# Reshaping a nanobody interface, mutant by mutant

Our target is a dinitrogenase iron-molybdenum cofactor biosynthesis protein from Clostridia.

Here is its sequence: MKKIAVPTDGDNVAQHFGRCPQYTIVEADGDEIKSKELIENPGHKPGFLPKYLNERNVDVVLAGGMGRRAKDLFDQNGIESETGVTGVVDEAIEEYLAGNLDAEGDICDHDEHDCDH

And here is our starting nanobody, numbered sequentially along the chain: EVQLVESGGGLVQPGGSLRLSCAASGFTFRLYAMSWVRQAPGKGLEWVATISLTGDKTDYVDSVQGRFTISRDNAKKSLYLQMNSLRAEDTAVYYCARALTYADSGLYYIDKRGQGTLVTVSS

Folding the sequences together gives this model.
């Protein structure tokens, strides 16, 4: 069983891990989706969201971009993270589970503010 | 684009049965809970039933419990409502609806619905 979190803005993967209105949380067993739920972003300060997602037993984050501090905290907590993920949330999740997600994004050197270099 | 197309409505006598169908397209059907909602003439929308994305959990409004059965076929991207022991108060336009689940509240939120199919229960 794997728990996947996707920063979400409407139907789409949000550009920034911490500056999104919602997260989509999916539980999957192999390629079989068992649940899909939304949560509202609980608020943001540096470092809070990786701990928050770790406490909810998230194994994987699929994001458009994230700051270096967030990436480091995911690594410290054993949470896999993929950046450069775009498009419809549902399609990104399916492609990840099929082993077909081909996303390569840069980790931002800024704090969690803005990742547009 | 999300499309939900209902069918199976019609005129039926009290005590009769109808089976409604909904064909879904334009989204990943197996990732969504689905609902039936209805609107009686001159009334607001009433939630009828919801089925979880895997189909293992169902929930019904009290007035239809035991008479209606919601089901889905994820391979066919289809949602169904079997309506038995129909009563005059079941007369309504029935809408197929896509539902979102919020983890903190456990409530279903309907974000898309179809055009509806009319069910009339009358002698």
């Amino acid at each position: 069983m794997k728990k996947i979190a996707v920063p979400t803005d409407g139907d789409n993967v949000a550009q920034h891990f911490g500056r999104c209105p919602q997260y989509t949380i999916v539980e999957a067993d192999g390629d079989e989706i068992k649940s899909k739920e939304l949560i509202e972003n609980p608020g943001h300060k540096p470092g809070f969201l990786p701990k928050y997602l770790n406490e909810r037993n998230v194994d994987v984050v699929l994001a458009g971009g994230m700051g270096r501090r967030a990436k480091d905290l995911f690594d410290q907590n054993g949470i896999e993270s993929e950046t450069g993920v775009t498009g419809v949330v549902d399609e990104a999740i399916e492609e990840y589970l099929a082993g077909n997600l081909d996303a390569e994004g840069d980790i931002c050197d800024h704090d969690e503010h803005d990742c547009d270099h | 684009e999300v499309q939900l197309v209902e069918s199976g409505g019609g005129l039926v006598q009290p005590g009769g049965s109808l089976r409604l169908s909904c064909a879904a397209s334009g989204f990943t059907f197996r990732l969504y809970a689905m609902s039936w909602v209805r609107q009686a003439p001159g009334k607001g929308l009433e939630w009828v039933a919801t089925i979880s994305l895997t189909g293992d959990k169902t929930d019904y409004v009290d007035s239809v419990q035991g008479r209606f059965t919601i089901s889905r076929d994820n391979a066919k991207k289809s949602l169904y409502l079997q309506m038995n022991s129909l009563r005059a108060e079941d007369t309504a336009v029935y809408y197929c609806a896509r539902a979102l689940t919020y983890a903190d509240s456990g409530l279903y939120y309907i974000d898309k619905r179809g055009q509806g199919t009319l069910v009339t229960v009358s002698s």

Every structure we discuss, and every gain, loss or tie in binding, is a computational estimate rather than a measurement.

## 1. Y32A

We begin in the binder's CDR1, where Y32 hydrogen-bonds to the target's K36 and D90 and rests against D90. Y32A takes its ring away.

There is reason to expect that this makes binding neither stronger nor weaker, so the starting design remains the parent, our best design so far. Alanine makes no lasting contact, but the binder's T28 and L31 pick up new ones, which may compensate.

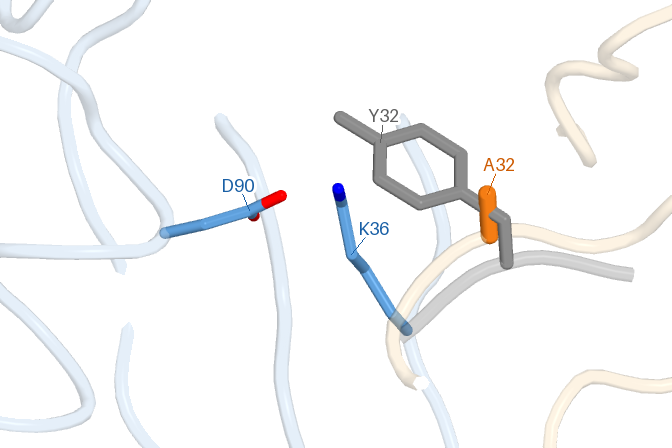
Here is Y32A, with the old side chain in gray, the new one in orange, and the target's K36 and D90 in blue. Only one of the repeated predictions is pictured each time, with dashes for its possible hydrogen bonds; the text counts only contacts that most of the models share.

## 2. T101H

Over in CDR3, we replace T101 with histidine. The threonine lies against the target's E37 and shares a backbone hydrogen bond with L38, both in a strand.

This substitution has a neutral predicted influence on binding, and we keep the parent. Histidine makes the same contacts, plausibly because backbone pairing asks little of the side chain.

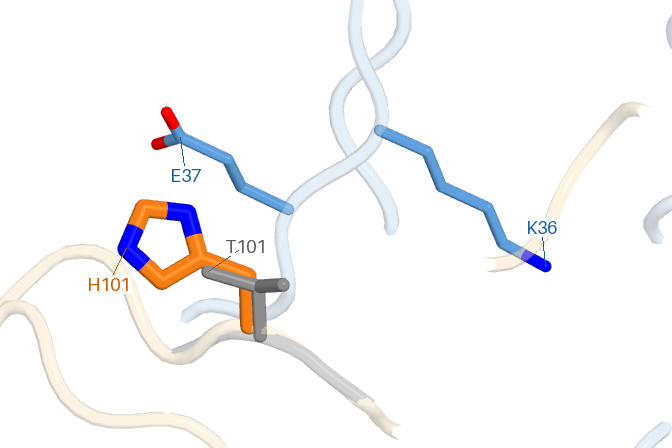
T101H appears beside the target's K36 and E37.

## 3. L31M

Back in CDR1, L31 touches the target's I33, in a strand, and D90, in a helix. We make it methionine.

Compared with the parent, L31M produces tighter predicted binding, so we carry it forward. Methionine keeps both contacts and adds the target's K36 and I93, while the binder's R30 gains a hydrogen bond to the target's backbone at D31. The longer, flexible chain probably fills the space between strand and helix better.

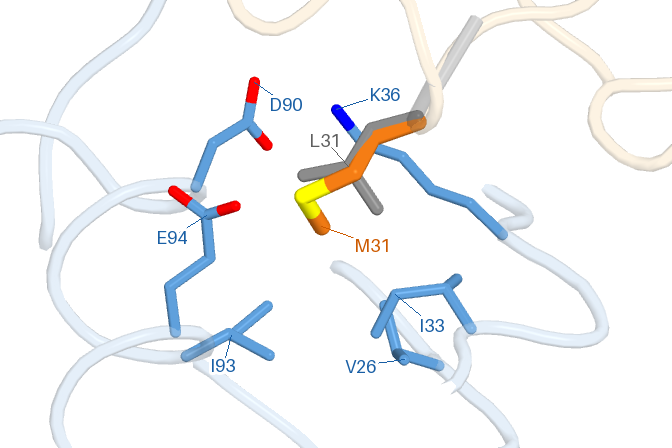
We see L31M among the target's I33, K36, D90 and I93.

## 4. T28F

Nearby in CDR1, T28 touches only the target's D90. What happens with a phenylalanine there?

Under T28F, predicted affinity goes up, and this mutant becomes the parent. The ring lies along the target's helix, across D90, E91 and E94. These residues are acidic, but their side chains also have nonpolar carbon stems, which the ring likely covers.

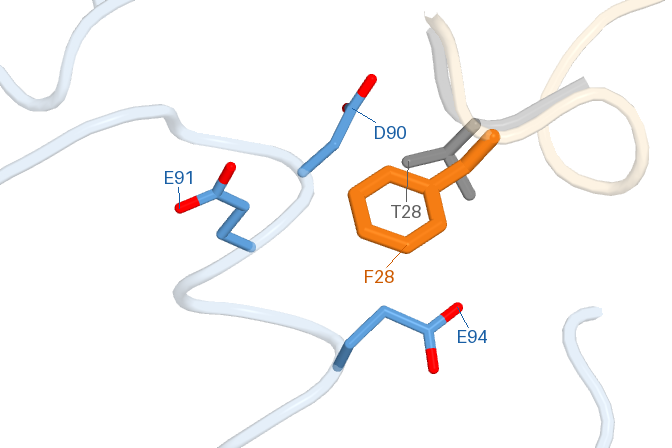
T28F is shown with the target's D90, E91 and E94.

## 5. R30E

The binder's R30, also in CDR1, forms a salt bridge with the target's E94. R30E reverses its charge.

In this mutant, the modelled bond with the target is weaker than in the parent, so arginine stays. The glutamate sits close to E94, and trading attraction for repulsion is the likely cost.

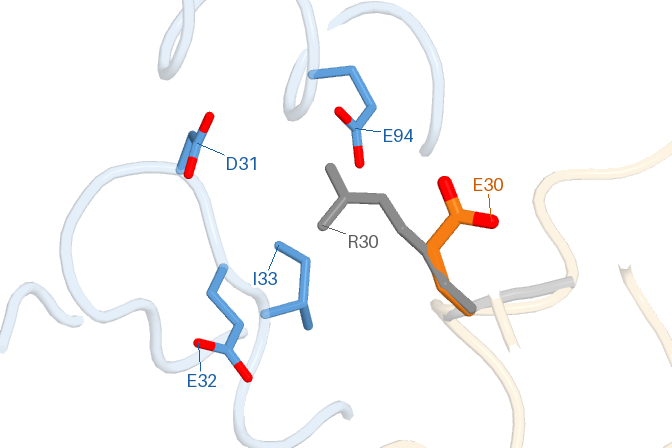
This view shows R30E with the target's D31, E32 and E94.

## 6. M31G

In the current parent, M31 nestles against the target's I33, D90, I93 and E94. M31G removes the side chain altogether.

The result is a large loss of predicted affinity, and we keep methionine. Glycine offers only a backbone hydrogen bond to the target's K36. The binder's D104 gains a salt bridge with the target's R56, but apparently neither can replace the lost packing.

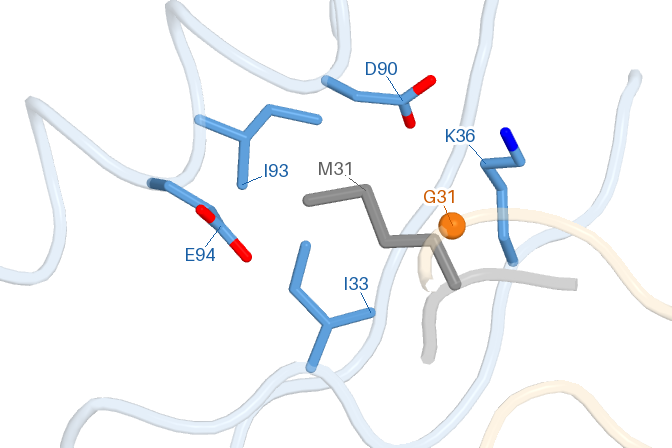
M31G is drawn with the target's I33, K36, D90, I93 and E94.

## 7. R30W+L53D

Now we make two substitutions together. R30W replaces the arginine paired with the target's E94, and L53D replaces a CDR2 leucine lying along the target's strand from I33 to K36.

There is reason to expect far weaker binding from this pair, and we take neither. The binder cannot be placed reliably on the target, so we have no new contacts to interpret. Losing either the salt bridge or the leucine's packing could contribute.

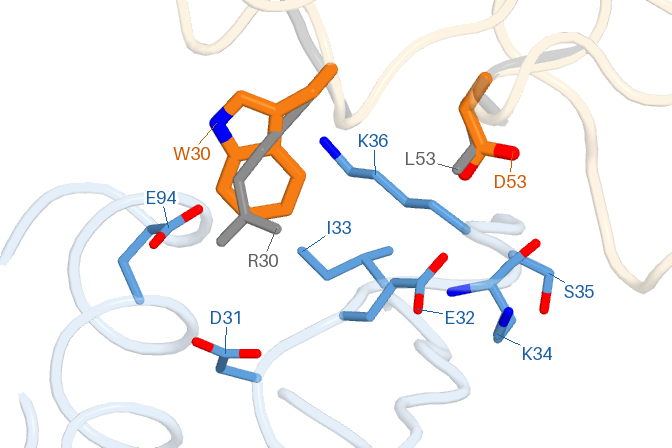
R30W+L53D is laid onto the parent's pose, near the target's I33 through K36 and E94.

## 8. F28R+Y32K

Here we put two positive charges into CDR1. The outgoing F28 covers the target's D90, E91 and E94, and Y32 hydrogen-bonds to its K36 and D90.

The pair is predicted to disfavor binding strongly, so the parent stands. Yet salt bridges do form: R28 with the target's E94, and K32 with its D11 and D90. However, K32 also approaches the target's positive K36, and the binder's T101 loses contact with E37. Repulsion, and the cost of stripping water from charges, may outweigh the bridges.

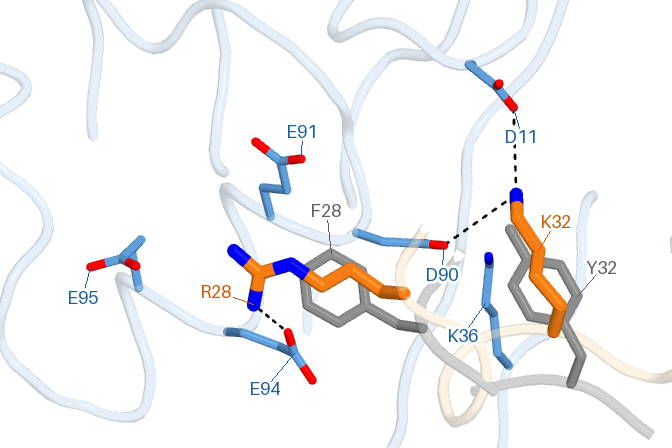
F28R+Y32K appears with the target's D11, K36, D90 and E94.

## 9. F28I+T101V

Next come two branched, nonpolar side chains. Isoleucine replaces F28 against the target's D90, E91 and E94, and valine replaces T101 beside its E37 and L38.

Set against the parent, F28I+T101V gives tighter computed binding, and both go forward. Each keeps its predecessor's contacts, and the binder's M31 actually loses touch with the target's I93. The contacts don't explain this gain, and we cannot credit either substitution alone.

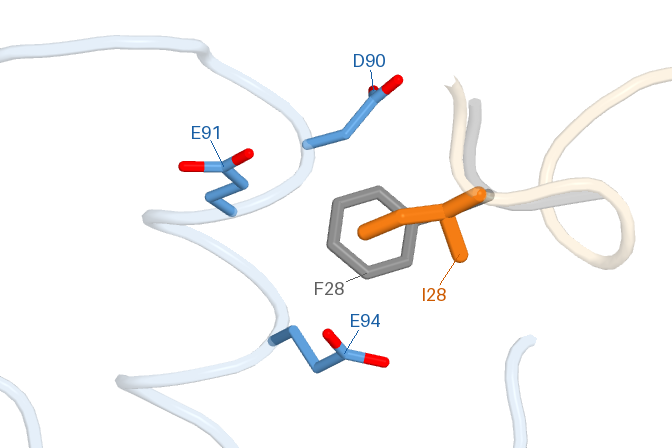
Of this pair, F28I is shown, with the target's D90, E91 and E94.

## 10. M31V+Y32L

Now we shorten two CDR1 neighbors, making M31 valine and Y32 leucine. The methionine touches the target's I33, D90 and E94, and the tyrosine bonds to its K36 and D90.

Under M31V+Y32L, predicted affinity falls sharply, and we discard both. No trustworthy bound arrangement emerges. Since alanine is tolerated at 32, we might suspect valine's short reach at 31, but this mutant doesn't separate the two.

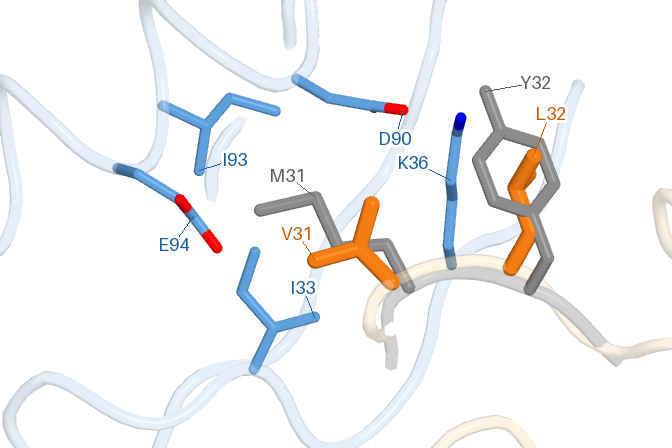
We see M31V+Y32L with the target's I33, K36, D90 and E94.

## 11. M31F+V101K

This time M31, against the target's I33, D90 and E94, becomes phenylalanine. In CDR3, V101, beside the target's E37 and L38, becomes lysine.

In this mutant, the bond with the target is expected to be stronger, giving us a new parent. F31 keeps methionine's contacts and also reaches the target's I93. K101 preserves the backbone bond to L38 and adds a salt bridge with E37. Fuller packing, the charge pair or both could be responsible.

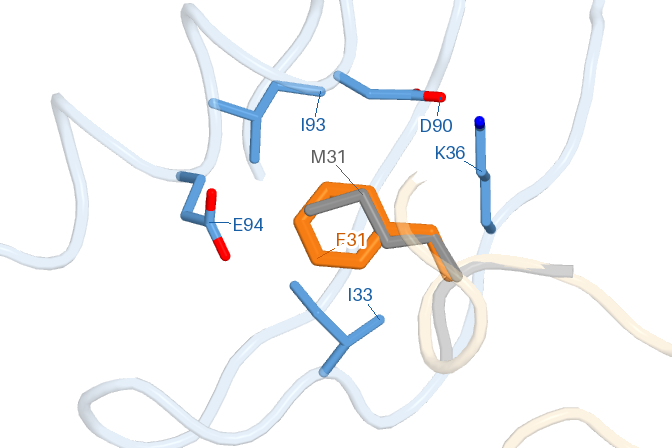
This close-up shows M31F among the target's I33, D90, I93 and E94.

## 12. L53D

We return to CDR2 for L53D on its own. The leucine rests along the target's I33, K34, S35 and K36.

This mutant brings a large predicted loss of affinity, so leucine stays. Aspartate only grazes the strand and forms no salt bridge, despite the two lysines there. The binder's I28, F31 and T54 lose contacts too, suggesting that leucine's nonpolar bulk helps seat both CDR1 and CDR2.

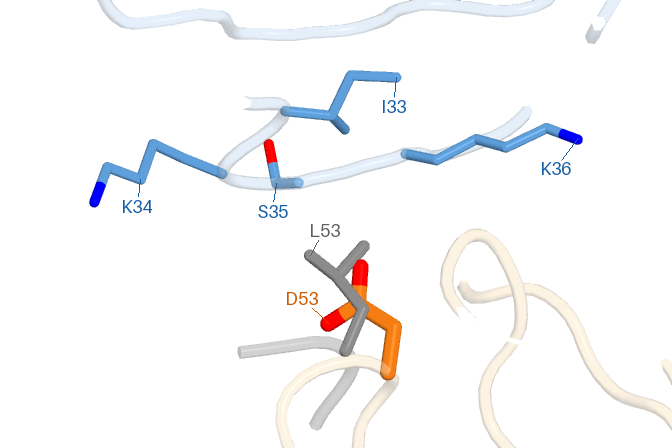
L53D is shown beside the target's I33, K34, S35 and K36.

## 13. F31L+L53N

Suppose L53, on that same stretch of strand, becomes an uncharged asparagine, while F31, against the target's I33, D90, I93 and E94, reverts to leucine.

We have reason to expect much weaker binding, and we keep the parent. L31 reaches only I33 and D90, and N53 just brushes the target's K34. New polar contacts appear, from the binder's R98 and D104 to the target's D11 and Y52 respectively, but they seem unable to offset the thinner packing.

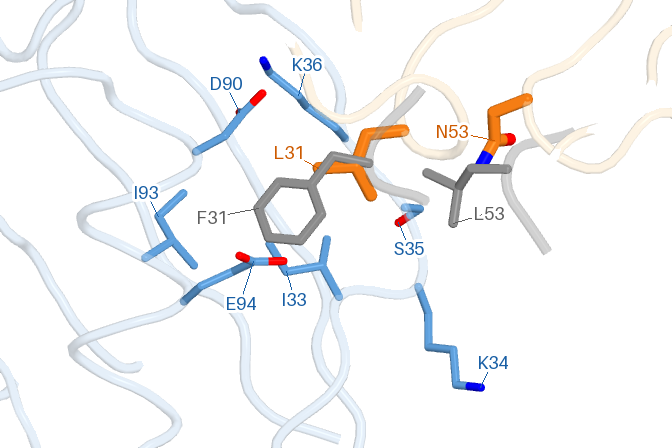
F31L+L53N appears with the target's I33 through K36, D90, I93 and E94.

## 14. F31P+Y32W

Here proline replaces F31, which spans the target's I33, D90, I93 and E94. Tryptophan replaces Y32, the hydrogen-bond partner of the target's K36 and D90.

Together they heavily disfavor binding in the prediction, and neither is kept. W32 still touches K36 and bonds to D90, but P31 retains only I33, and the binder's L53, T54 and K101 shed contacts. Proline may underfill the site or distort the loop, though tryptophan's bulk could also contribute.

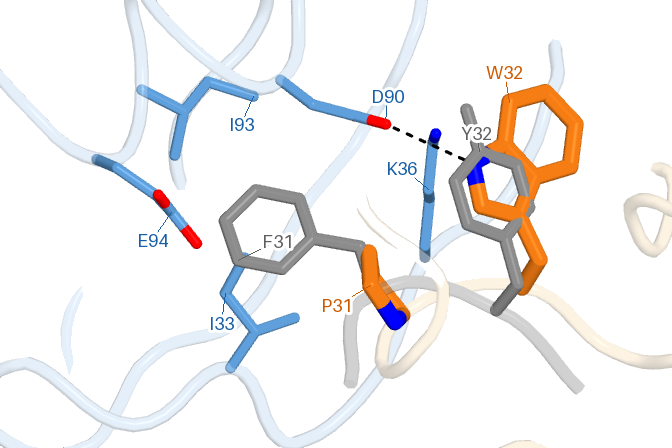
F31P+Y32W is drawn with the target's I33, K36, D90 and I93.

## 15. L100N

In CDR3, L100 leans on the target's K36 and L38. We swap in asparagine, which is polar and roughly similar in shape.

Compared with the parent, L100N produces about equivalent predicted binding, and we stay with leucine. Asparagine keeps the L38 contact and loses K36, which suggests that the latter contributes little here.

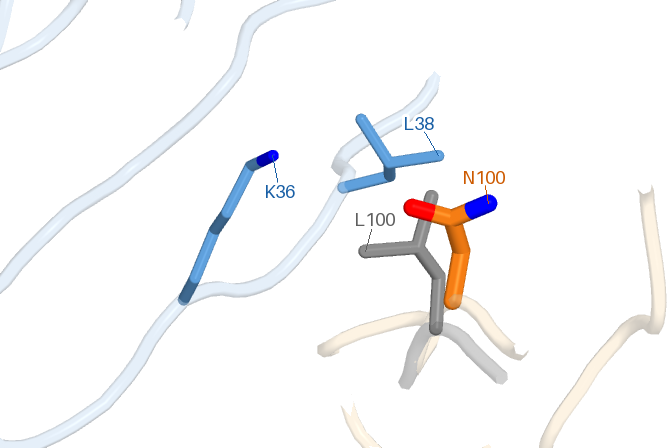
L100N sits beside the target's K36 and L38.

## 16. F31K

Among the target residues that our F31 touches, I33 and I93 are nonpolar, while D90 and E94 are acidic. How does a lysine fare there?

Under F31K, computed affinity drops steeply, so phenylalanine remains. The binder's placement is too uncertain for us to read contacts. A reasonable inference is that burying a charge beside two isoleucines costs more than the nearby acids repay.

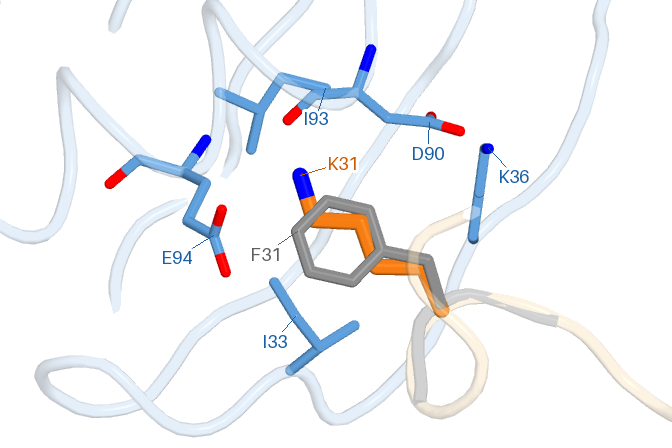
F31K is laid onto the parent's pose, among the target's I33, D90, I93 and E94.

## 17. F31Y+L53I

F31Y adds a hydroxyl to the ring between the target's I33 and its helix. L53I moves the branch in the side chain lying along the target's I33 through K36.

In this mutant, the predicted bond is about as strong as in the parent, which we retain. Y31 keeps the ring's packing and adds hydrogen bonds to the target's E94 and the backbone of D90. I53 holds the strand except for K34. The new bonds may merely replace bonds to water, or the two substitutions may offset each other.

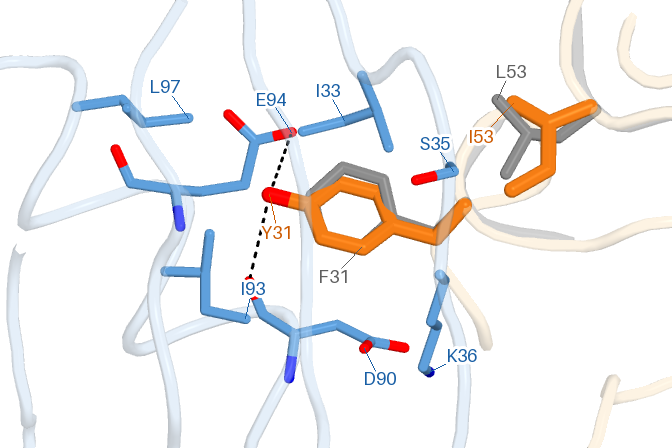
We see F31Y+L53I with the target's I33, S35, K36, D90 and E94.

## 18. Y32K

Now we take Y32K alone, replacing the CDR1 tyrosine that hydrogen-bonds to the target's K36 and D90.

The prediction is a loss of affinity, and tyrosine stays. Lysine forms salt bridges with the target's D11 and D90 but again sits near its K36, and the binder's A103 slips off the target's I39. Because alanine is tolerated at 32, the added charge is a likelier culprit than the missing ring.

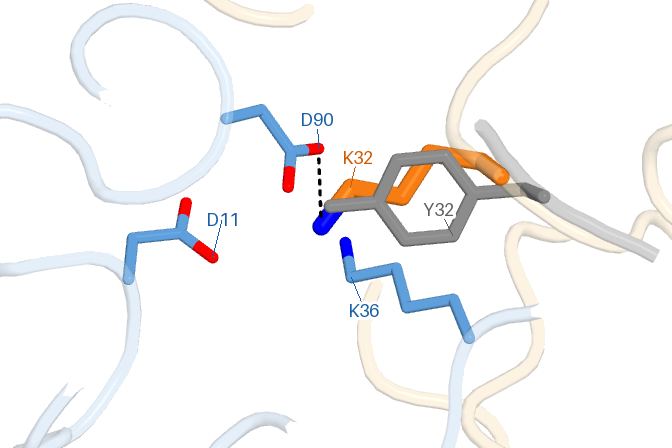
Y32K appears with the target's D11, K36 and D90.

## What this target wants

Our best design is mutant 11, which differs from the start by T28I+L31F+T101K and is predicted to bind far better, in a confidently modelled complex.

Here is its sequence: EVQLVESGGGLVQPGGSLRLSCAASGFIFRFYAMSWVRQAPGKGLEWVATISLTGDKTDYVDSVQGRFTISRDNAKKSLYLQMNSLRAEDTAVYYCARALKYADSGLYYIDKRGQGTLVTVSS

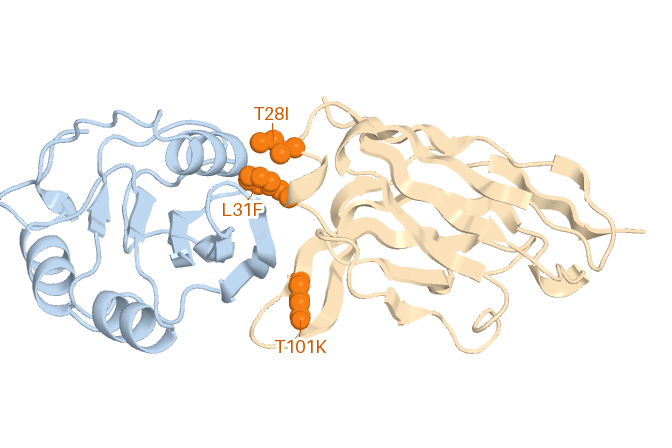
The whole final complex shows the target in pale blue and the binder in pale orange, with the side chains of T28I+L31F+T101K as orange spheres.

So what do the predictions favor? Above all, they favor nonpolar packing at binder positions 31 and 53. Position 31 does well with methionine or an aromatic ring reaching from the target's I33 to the helix around I93. Position 53 suits leucine, or perhaps isoleucine, along the strand. At 28, isoleucine or phenylalanine covers the helix surface.

Around that core, the favored design pairs the binder's R30, K101 and D104 with the target's E94, E37 and R56, although only R30's bridge is tested in isolation. CDR3 also holds the target's L38 through backbone hydrogen bonds from 101 and 103. There is some freedom at 101, as there is for asparagine at 100 and alanine at 32.

The predictions advise against glycine or lysine at 31, aspartate at 53, glutamate at 30 and lysine at 32. Even on a surface this acidic, they favor preserving the packing first, and placing a charge only where it meets a partner without crowding a like charge.